The starting design was a 122-residue nanobody modelled against the FAD assembly factor SdhE from Sterolibacterium. All structures and binding outcomes described here came from computational prediction rather than measurement.

Target sequence: MNMNPPVLSPGRLRWHSRRALLELDLVLERFWQRQEQDGKPLDDEQAQILGELLQLEDHDLWDMLCGRQAVADPRWQALVATLAKV

Starting nanobody: QVQLQESGGGLVQAGGSLRLSCAASGRSISGFQMGWFRQAPGKEREFVAAVGSNGGTTYNADSVKGRFTISRDNAKNTVSLQMNSLKPEDTAVYYCAAQEVTYKGPVYTEYWGQGTQVTVSS

The predicted pose of the binder on its target:
């Protein structure tokens, strides 16, 4: 069930992006640095999806990014691909 | 459990400065990302600034970039927000926040203070 809270601001999403798994923390930090430099602002759907991904435990999210696990929700595919390339 | 208590708020004229402090108790903040959020009347709580659990790394909301500086002192178990060049738009209740960084993700380990009022008069 989708709880569907208000779409989180970029700052709040970044606040939720710090991780204990080092490789994942570095990927998310690179993502935010690129958003600051050249990235288009996330639209509402992208922000919603990132908020959902950030609720995952570190190893689950990392396994999707590195290709060890299939992307669990088709809506996530584009953002997961973007995160995998940073 | 972590308990957070803000202090240092008050009334200040535009262009002035304030330094907010957040005292943490119950646990050391060394494993936590620390941050400041604010809420103006009739608006949603918005992110202001954060500092990572390992120190050194900070980031600010665009609206306060270059004017506000977050810092932490793990030995004193405190977090501070230096606010310079204050504007009436900065008027809000400011909240200290802590987020434990774990492999389980951060959403379920957030702690909030009760807030301190900052009022910037023109």
């Amino acid at each position: 069930m989708n709880m569907n809270p208000p779409v989180l601001s970029p700052g709040r999403l970044r606040w939720h992006s710090r991780r204990a798994l080092l490789e994942l923390d570095l990927v998310l930090e690179r993502f935010w640095q690129r958003q600051e430099q050249d990235g288009k602002p996330l639209d509402d759907e992208q922000a919603q999806i990132l908020g959902e991904l950030l609720q995952l435990e570190d190893h689950d999210l990392w396994d999707m990014l590195c290709g060890r696990q299939a992307v669990a929700d088709p809506r996530w595919q584009a953002l997961v691909a973007t995160l995998a390339k940073v | 459990q972590v308990q957070l208590q803000e202090s240092g708020g008050g009334l200040v004229q535009a262009g002035g400065s304030l330094r907010l402090s957040c005292a943490a108790s119950g646990r050391s903040i060394s494993g936590f990302q620390m941050g400041w959020f604010r809420q103006a009347p009739g608006k949603e709580r918005e992110f202001v600034a954060a500092v990572g659990s390992n120190g050194g790394t900070t980031y600010n909301a665009d609206s306060v970039k270059g004017r506000f500086t977050i810092s932490r002192d793990n030995a004193k178990n405190t977090v501070s927000l230096q606010m310079n060049s204050l504007k009436p738009e900065d008027t809000a209740v400011y909240y200290c926040a802590a987020q434990e960084v774990t492999y389980k993700g951060p959403v379920y380990t957030e702690y909030w203070g009760q807030g301190t009022q900052v009022t910037v008069s023109s």

Residues were numbered sequentially along each chain, without an antibody numbering scheme. The binder surrounded target W15 with Q33 (CDR1), F37 (framework), A50 and Y59 (CDR2), and A97, Q99 and E110 (CDR3). Further along CDR3, V101 and Y103 lay against the target loop from R18 to L21. Each candidate was built on the baseline, the best design up to that point, and compared with it.

The first candidate, G35D, replaced a CDR1 glycine that grazed target W15. The predicted consequence for complex formation was a large loss. No reliable pose emerged, perhaps because a carboxylate was hard to accommodate so near the indole ring.

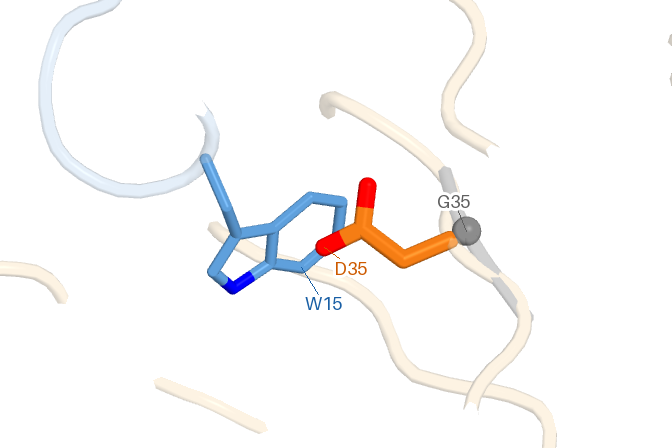
G35D is overlaid on the earlier pose near target W15, with the old side chain gray, the new one orange and target residues blue. Dashes in these pictures mark polar contacts in a single prediction; the description keeps to bonds found in a majority of the models.

Y59K and A98I were made together. Binder Y59 had hydrogen-bonded to the backbone of target R14 and W15 and rested on R14, while A98 only brushed W15. The pair strongly disfavored predicted binding. K59 formed a salt bridge with target E36 but lost the backbone bonds and brought positive charge close to R14, a plausible cost. I98 remained peripheral.

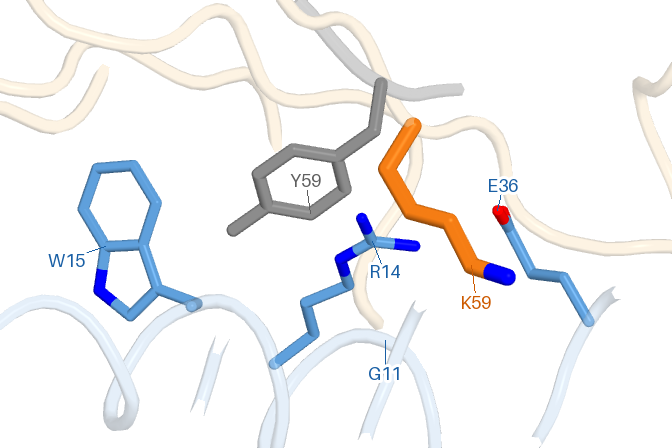
Y59K is shown with target G11, R14, W15 and E36.

The next candidate combined Y59F, removing the hydroxyl from that same tyrosine, with V107Y, at a CDR3 valine that scarcely reached target H16. The modelled interaction benefited, and both swaps entered the baseline. F59 lay against target R14 and W15, Y107 met H16 and Q55, and binder F47 gained contact with W15. Broader aromatic packing may have outweighed the lost hydrogen bonds, though neither swap was tested alone.

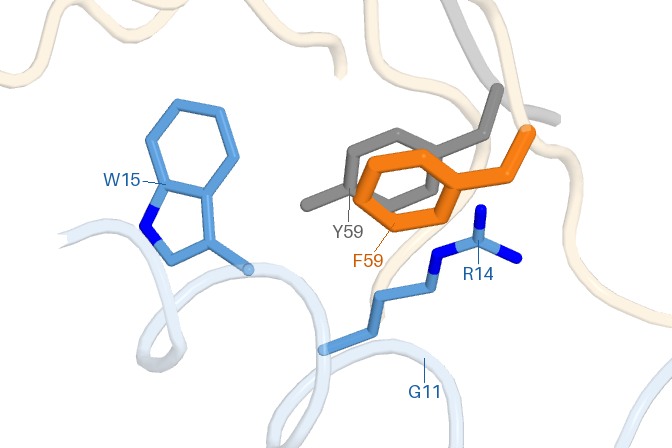
Y59F is shown with target G11, R14 and W15.

A97M lengthened a CDR3 side chain that sat against target W15. Its predicted binding was judged worse. M97 still touched W15, but binder E110 lost its hydrogen bond to that residue and Q99 exchanged its bond to the W15 backbone for a different one. The extra bulk probably disturbed the fit around the tryptophan.

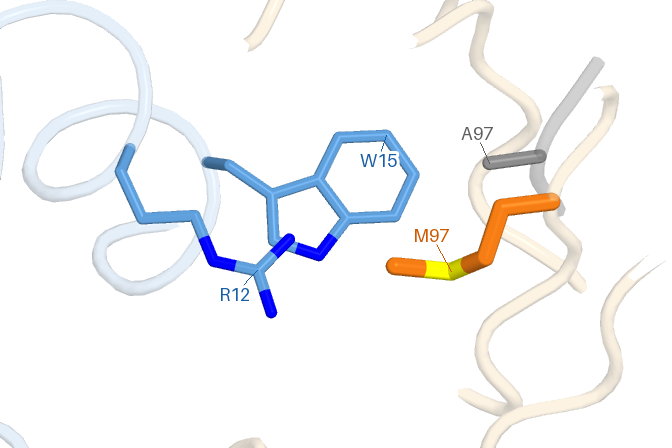
A97M is shown with target R12 and W15.

Q33V was paired with A98L. Binder Q33 had hydrogen-bonded to the target W15 backbone and leaned on W15 and R18, whereas A98 was marginal. Predicted binding fell far below the baseline. V33 kept the packing but had no side-chain group to form the bond, and L98 added no firm contact. Either the missing bond or the bulk at 98 could have been responsible.

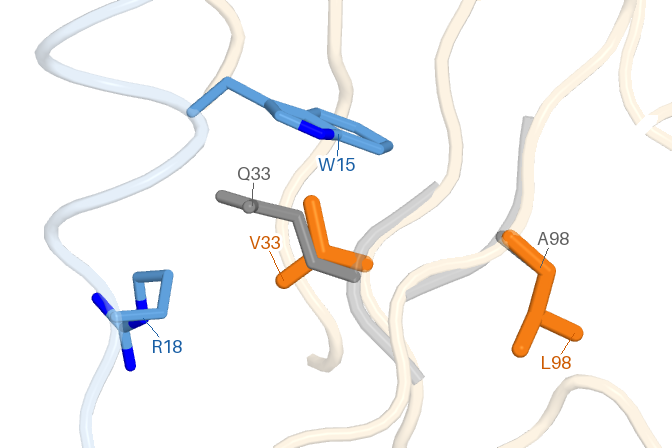
Q33V and A98L are shown with target W15 and R18.

N54R changed a CDR2 residue with no persistent target contact. The result was a predicted gain, and the swap was kept. R54 reached target D25 to form a salt bridge, which apparently more than offset the like charge of nearby target R18.

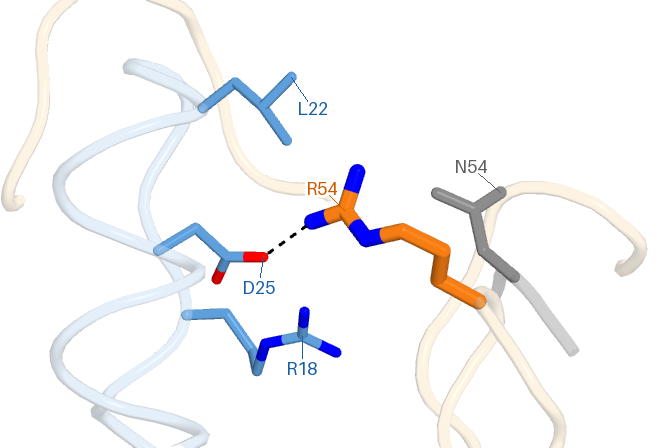
N54R is shown with target R18, L22 and D25.

M34L, G35D and Y108N followed as a set. Binder M34 and G35 lay at the fringe of target W15, while Y108 in CDR3 rested on H16 and R18 and hydrogen-bonded to their backbone. The set heavily disfavored modelled binding. There was no dependable pose to inspect, but G35D had done the same alone and could have accounted for the result.

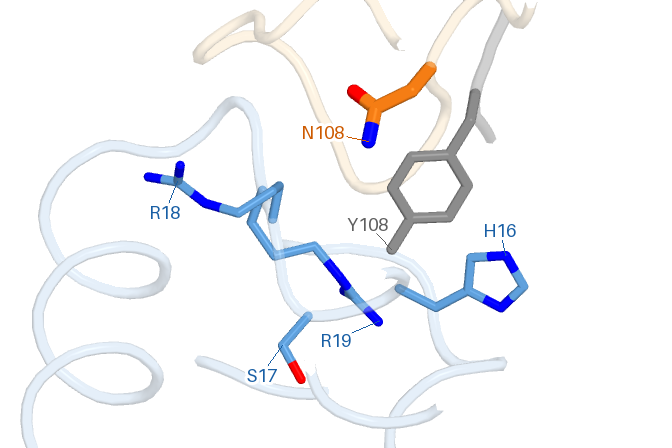
Y108N is overlaid on the earlier pose beside target H16, S17, R18 and R19.

Y108F removed only the hydroxyl from that tyrosine at the target H16 and R18 backbone. The predicted interaction suffered. F108 held no lasting contact, although binder Y103 gained packing against target A20, L21 and H59. The hydroxyl had probably been what held the ring in place.

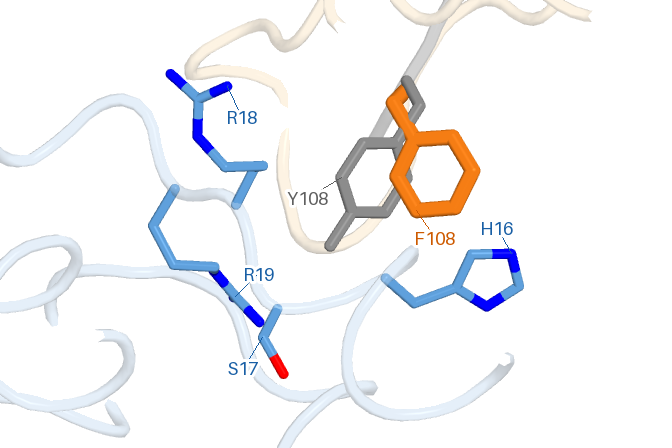
Y108F is shown with target H16, S17, R18 and R19.

Q99L, P106G and Y108G reworked CDR3. Binder Q99 had touched target W15 and bonded to its backbone, P106 had lain along Q55, L56 and E57, and Y108 had engaged H16 and R18. Binding was predicted to be better, and all three were carried forward. L99 settled against target W15 and R18, and the G106 backbone hydrogen-bonded to R19 and the L54 backbone. G108 made no steady contact. Elsewhere, binder R54 gained target L22, T57 bonded to E29, and Y103 met A20.

The glycines may have let the loop reseat, with G106 supplying a backbone NH that proline lacks. No swap could be credited individually, but the tyrosine at 108 was evidently dispensable in this setting.

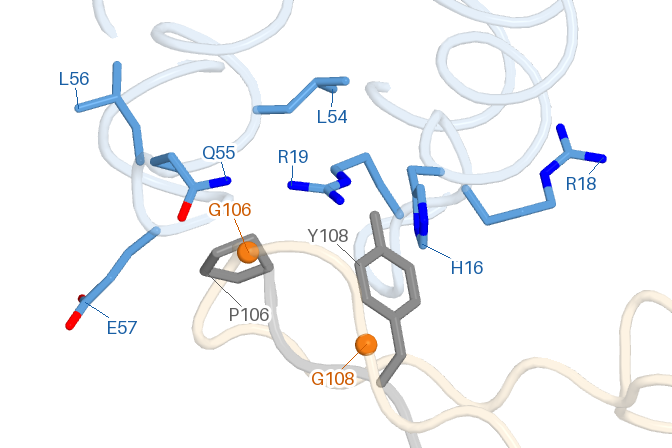
P106G and Y108G are shown with target H16, R18, R19 and L54 to E57.

G35A and L99R enlarged the binder glycine bordering target W15 and the leucine lying on W15 and R18. Predicted binding dropped sharply. A35 now pressed on W15, and R99 bonded to the backbone of W15, H16 and R18 but approached the positive charge of R19. Binder Q33 lost its backbone bond to W15, and F47 lost contact with it. Crowding, charge repulsion or both may have outweighed the new bonds.

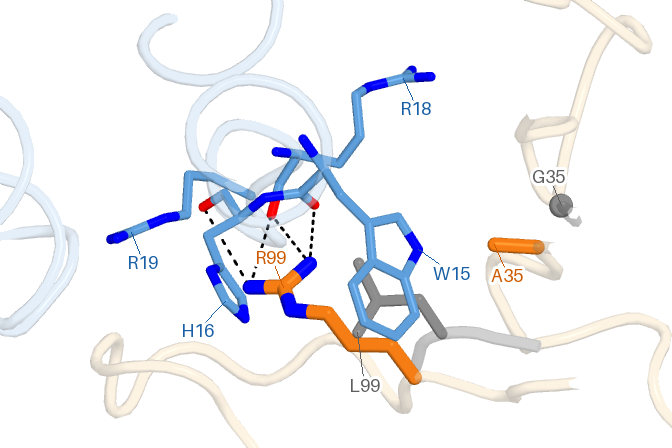
L99R and G35A are shown with target W15, H16, R18 and R19.

R54P was combined with Y107S. Binder R54 by then formed salt bridges with target D25 and E29 and lay on L22 and L26. Y107 touched target L8, H16 and Q55 and bonded to H16 through its backbone. The outcome was a predicted loss. P54 had no stable contact and S107 only skimmed H16 and Q55, so the shorter side chains had likely given up useful interactions at both sites.

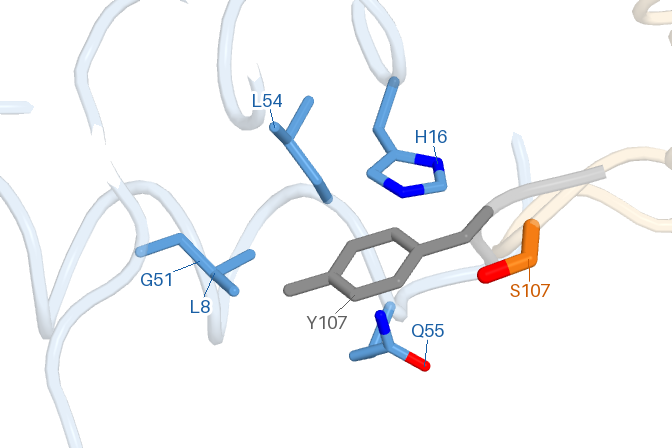
Y107S is shown with target L8, H16, G51, L54 and Q55.

F59W enlarged the binder ring resting on target R14 and W15. The swap disfavored predicted binding. W59 kept those contacts, reached target G11 and hydrogen-bonded to its backbone, while binder F47 gained R12. The contacts did not explain the decline.

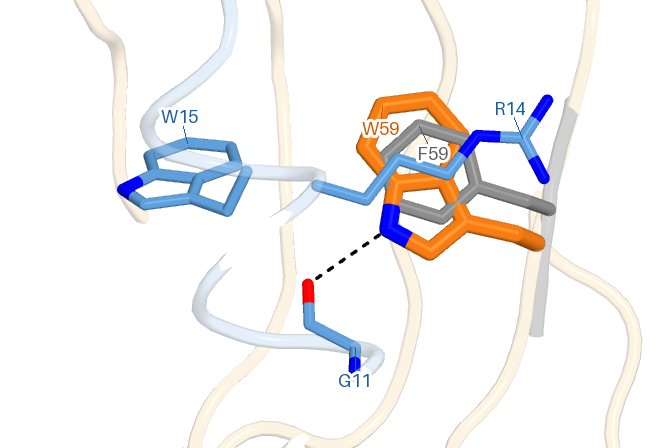
F59W is shown with target G11, R14 and W15.

Q33Y, Y103W and Y107L were introduced together. Binder Q33 had held target W15 and R18, Y103 had covered A20, L21 and H59 with a backbone bond to D58, and Y107 had spanned L8, H16 and Q55. The modelled interaction suffered greatly. Y33 retained only R18, W103 lost A20 and D58, and L107 traded L8 for L54. The binder R54 salt bridge to target D25 and the T57 bond to E29 also vanished, suggesting a wider shift that no single swap could be blamed for.

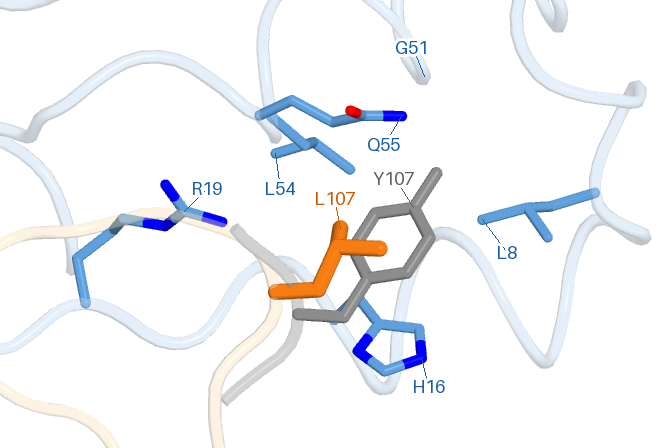
Y107L is shown with target L8, H16, R19, G51, L54 and Q55.

M34L was then made alone, at the CDR1 methionine on the margin of target W15. Predicted binding was judged about equivalent, and the baseline stood. L34 was just as marginal, consistent with a position that contributed little directly.

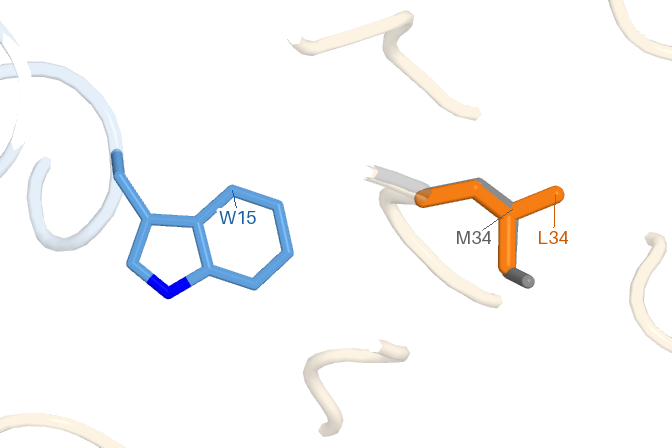
M34L is shown with target W15.

G105A added a methyl group to a CDR3 glycine loosely adjoining target R19, L54 and L56 to D58. Predicted binding stayed roughly flat, and the swap was not kept. A105 touched target E57. Binder G106 exchanged its bonds to target R19 and L54 for one to Q55, Y107 bonded to the G51 backbone, and T57 lost E29. These gains and losses may have cancelled.

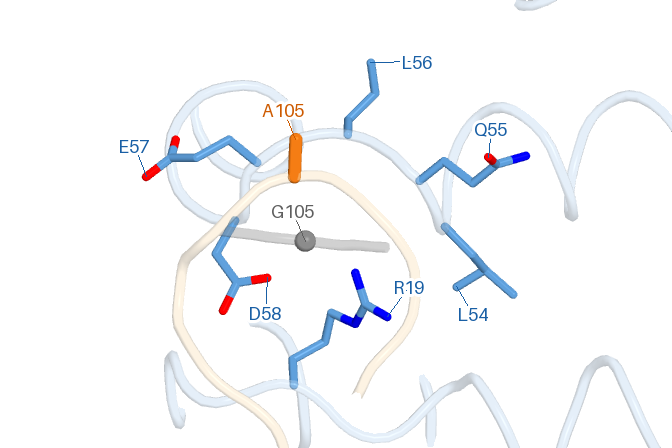
G105A is shown with target R19 and L54 to D58.

L99F, T102N and G106V altered CDR3 where L99 had lain on target W15 and R18, T102 had grazed A20 and D58, and G106 had bonded to R19 and L54. A large loss was predicted. No credible pose was obtained, leaving the cause open, though a larger ring at 99 or a branched residue at 106 could have obstructed the loop.

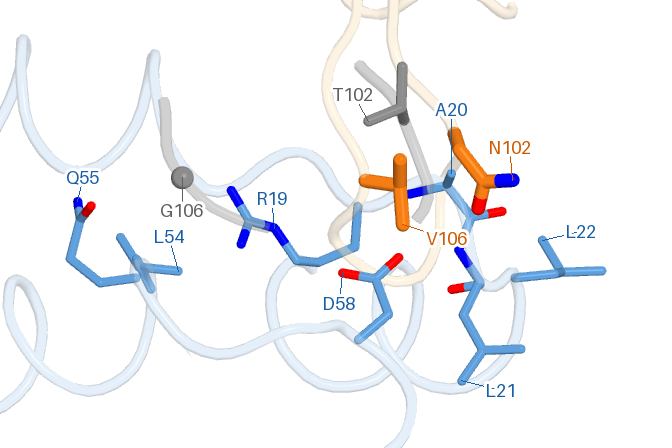
G106V and T102N are overlaid on the earlier pose beside target R19 to L22, L54, Q55 and D58.

The best design overall carried N54R, Y59F, Q99L, P106G, V107Y and Y108G. It was predicted to bind far better than the starting nanobody, with a confidently modelled interface.

Final nanobody: QVQLQESGGGLVQAGGSLRLSCAASGRSISGFQMGWFRQAPGKEREFVAAVGSRGGTTFNADSVKGRFTISRDNAKNTVSLQMNSLKPEDTAVYYCAALEVTYKGGYGTEYWGQGTQVTVSS

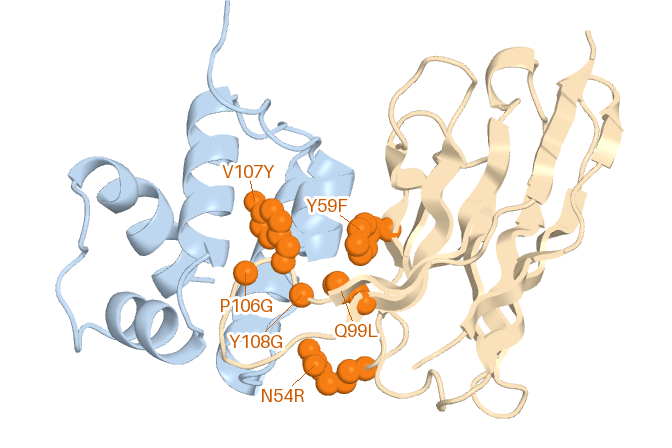
The final complex is shown with the target pale blue, the binder pale orange and the side chains that differ from the start as orange spheres.

Overall, the predictions favored a close, largely nonpolar enclosure for target W15, built from binder F37, F47, A50, F59, A97 and L99, with hydrogen bonds from Q33 and E110. They favored a long, positive side chain at binder 54, facing target D25 and E29. In CDR3, the preferred arrangement placed V101 and Y103 on the target R18 to L21 loop, a flexible glycine at 106 for backbone bonding, and a tyrosine at 107 against target L8, H16 and Q55. Glycine served at 108 alongside the other loop swaps.

The predictions argued against aspartate at binder 35, methionine at 97 and tryptophan at 59. Candidates that replaced Q33, enlarged A98, put alanine at 35, or placed positive charge at 59 or 99 near the target's arginines also fared poorly, although these swaps were only tested in combination. Added contacts alone did not ensure a predicted gain, particularly around target W15.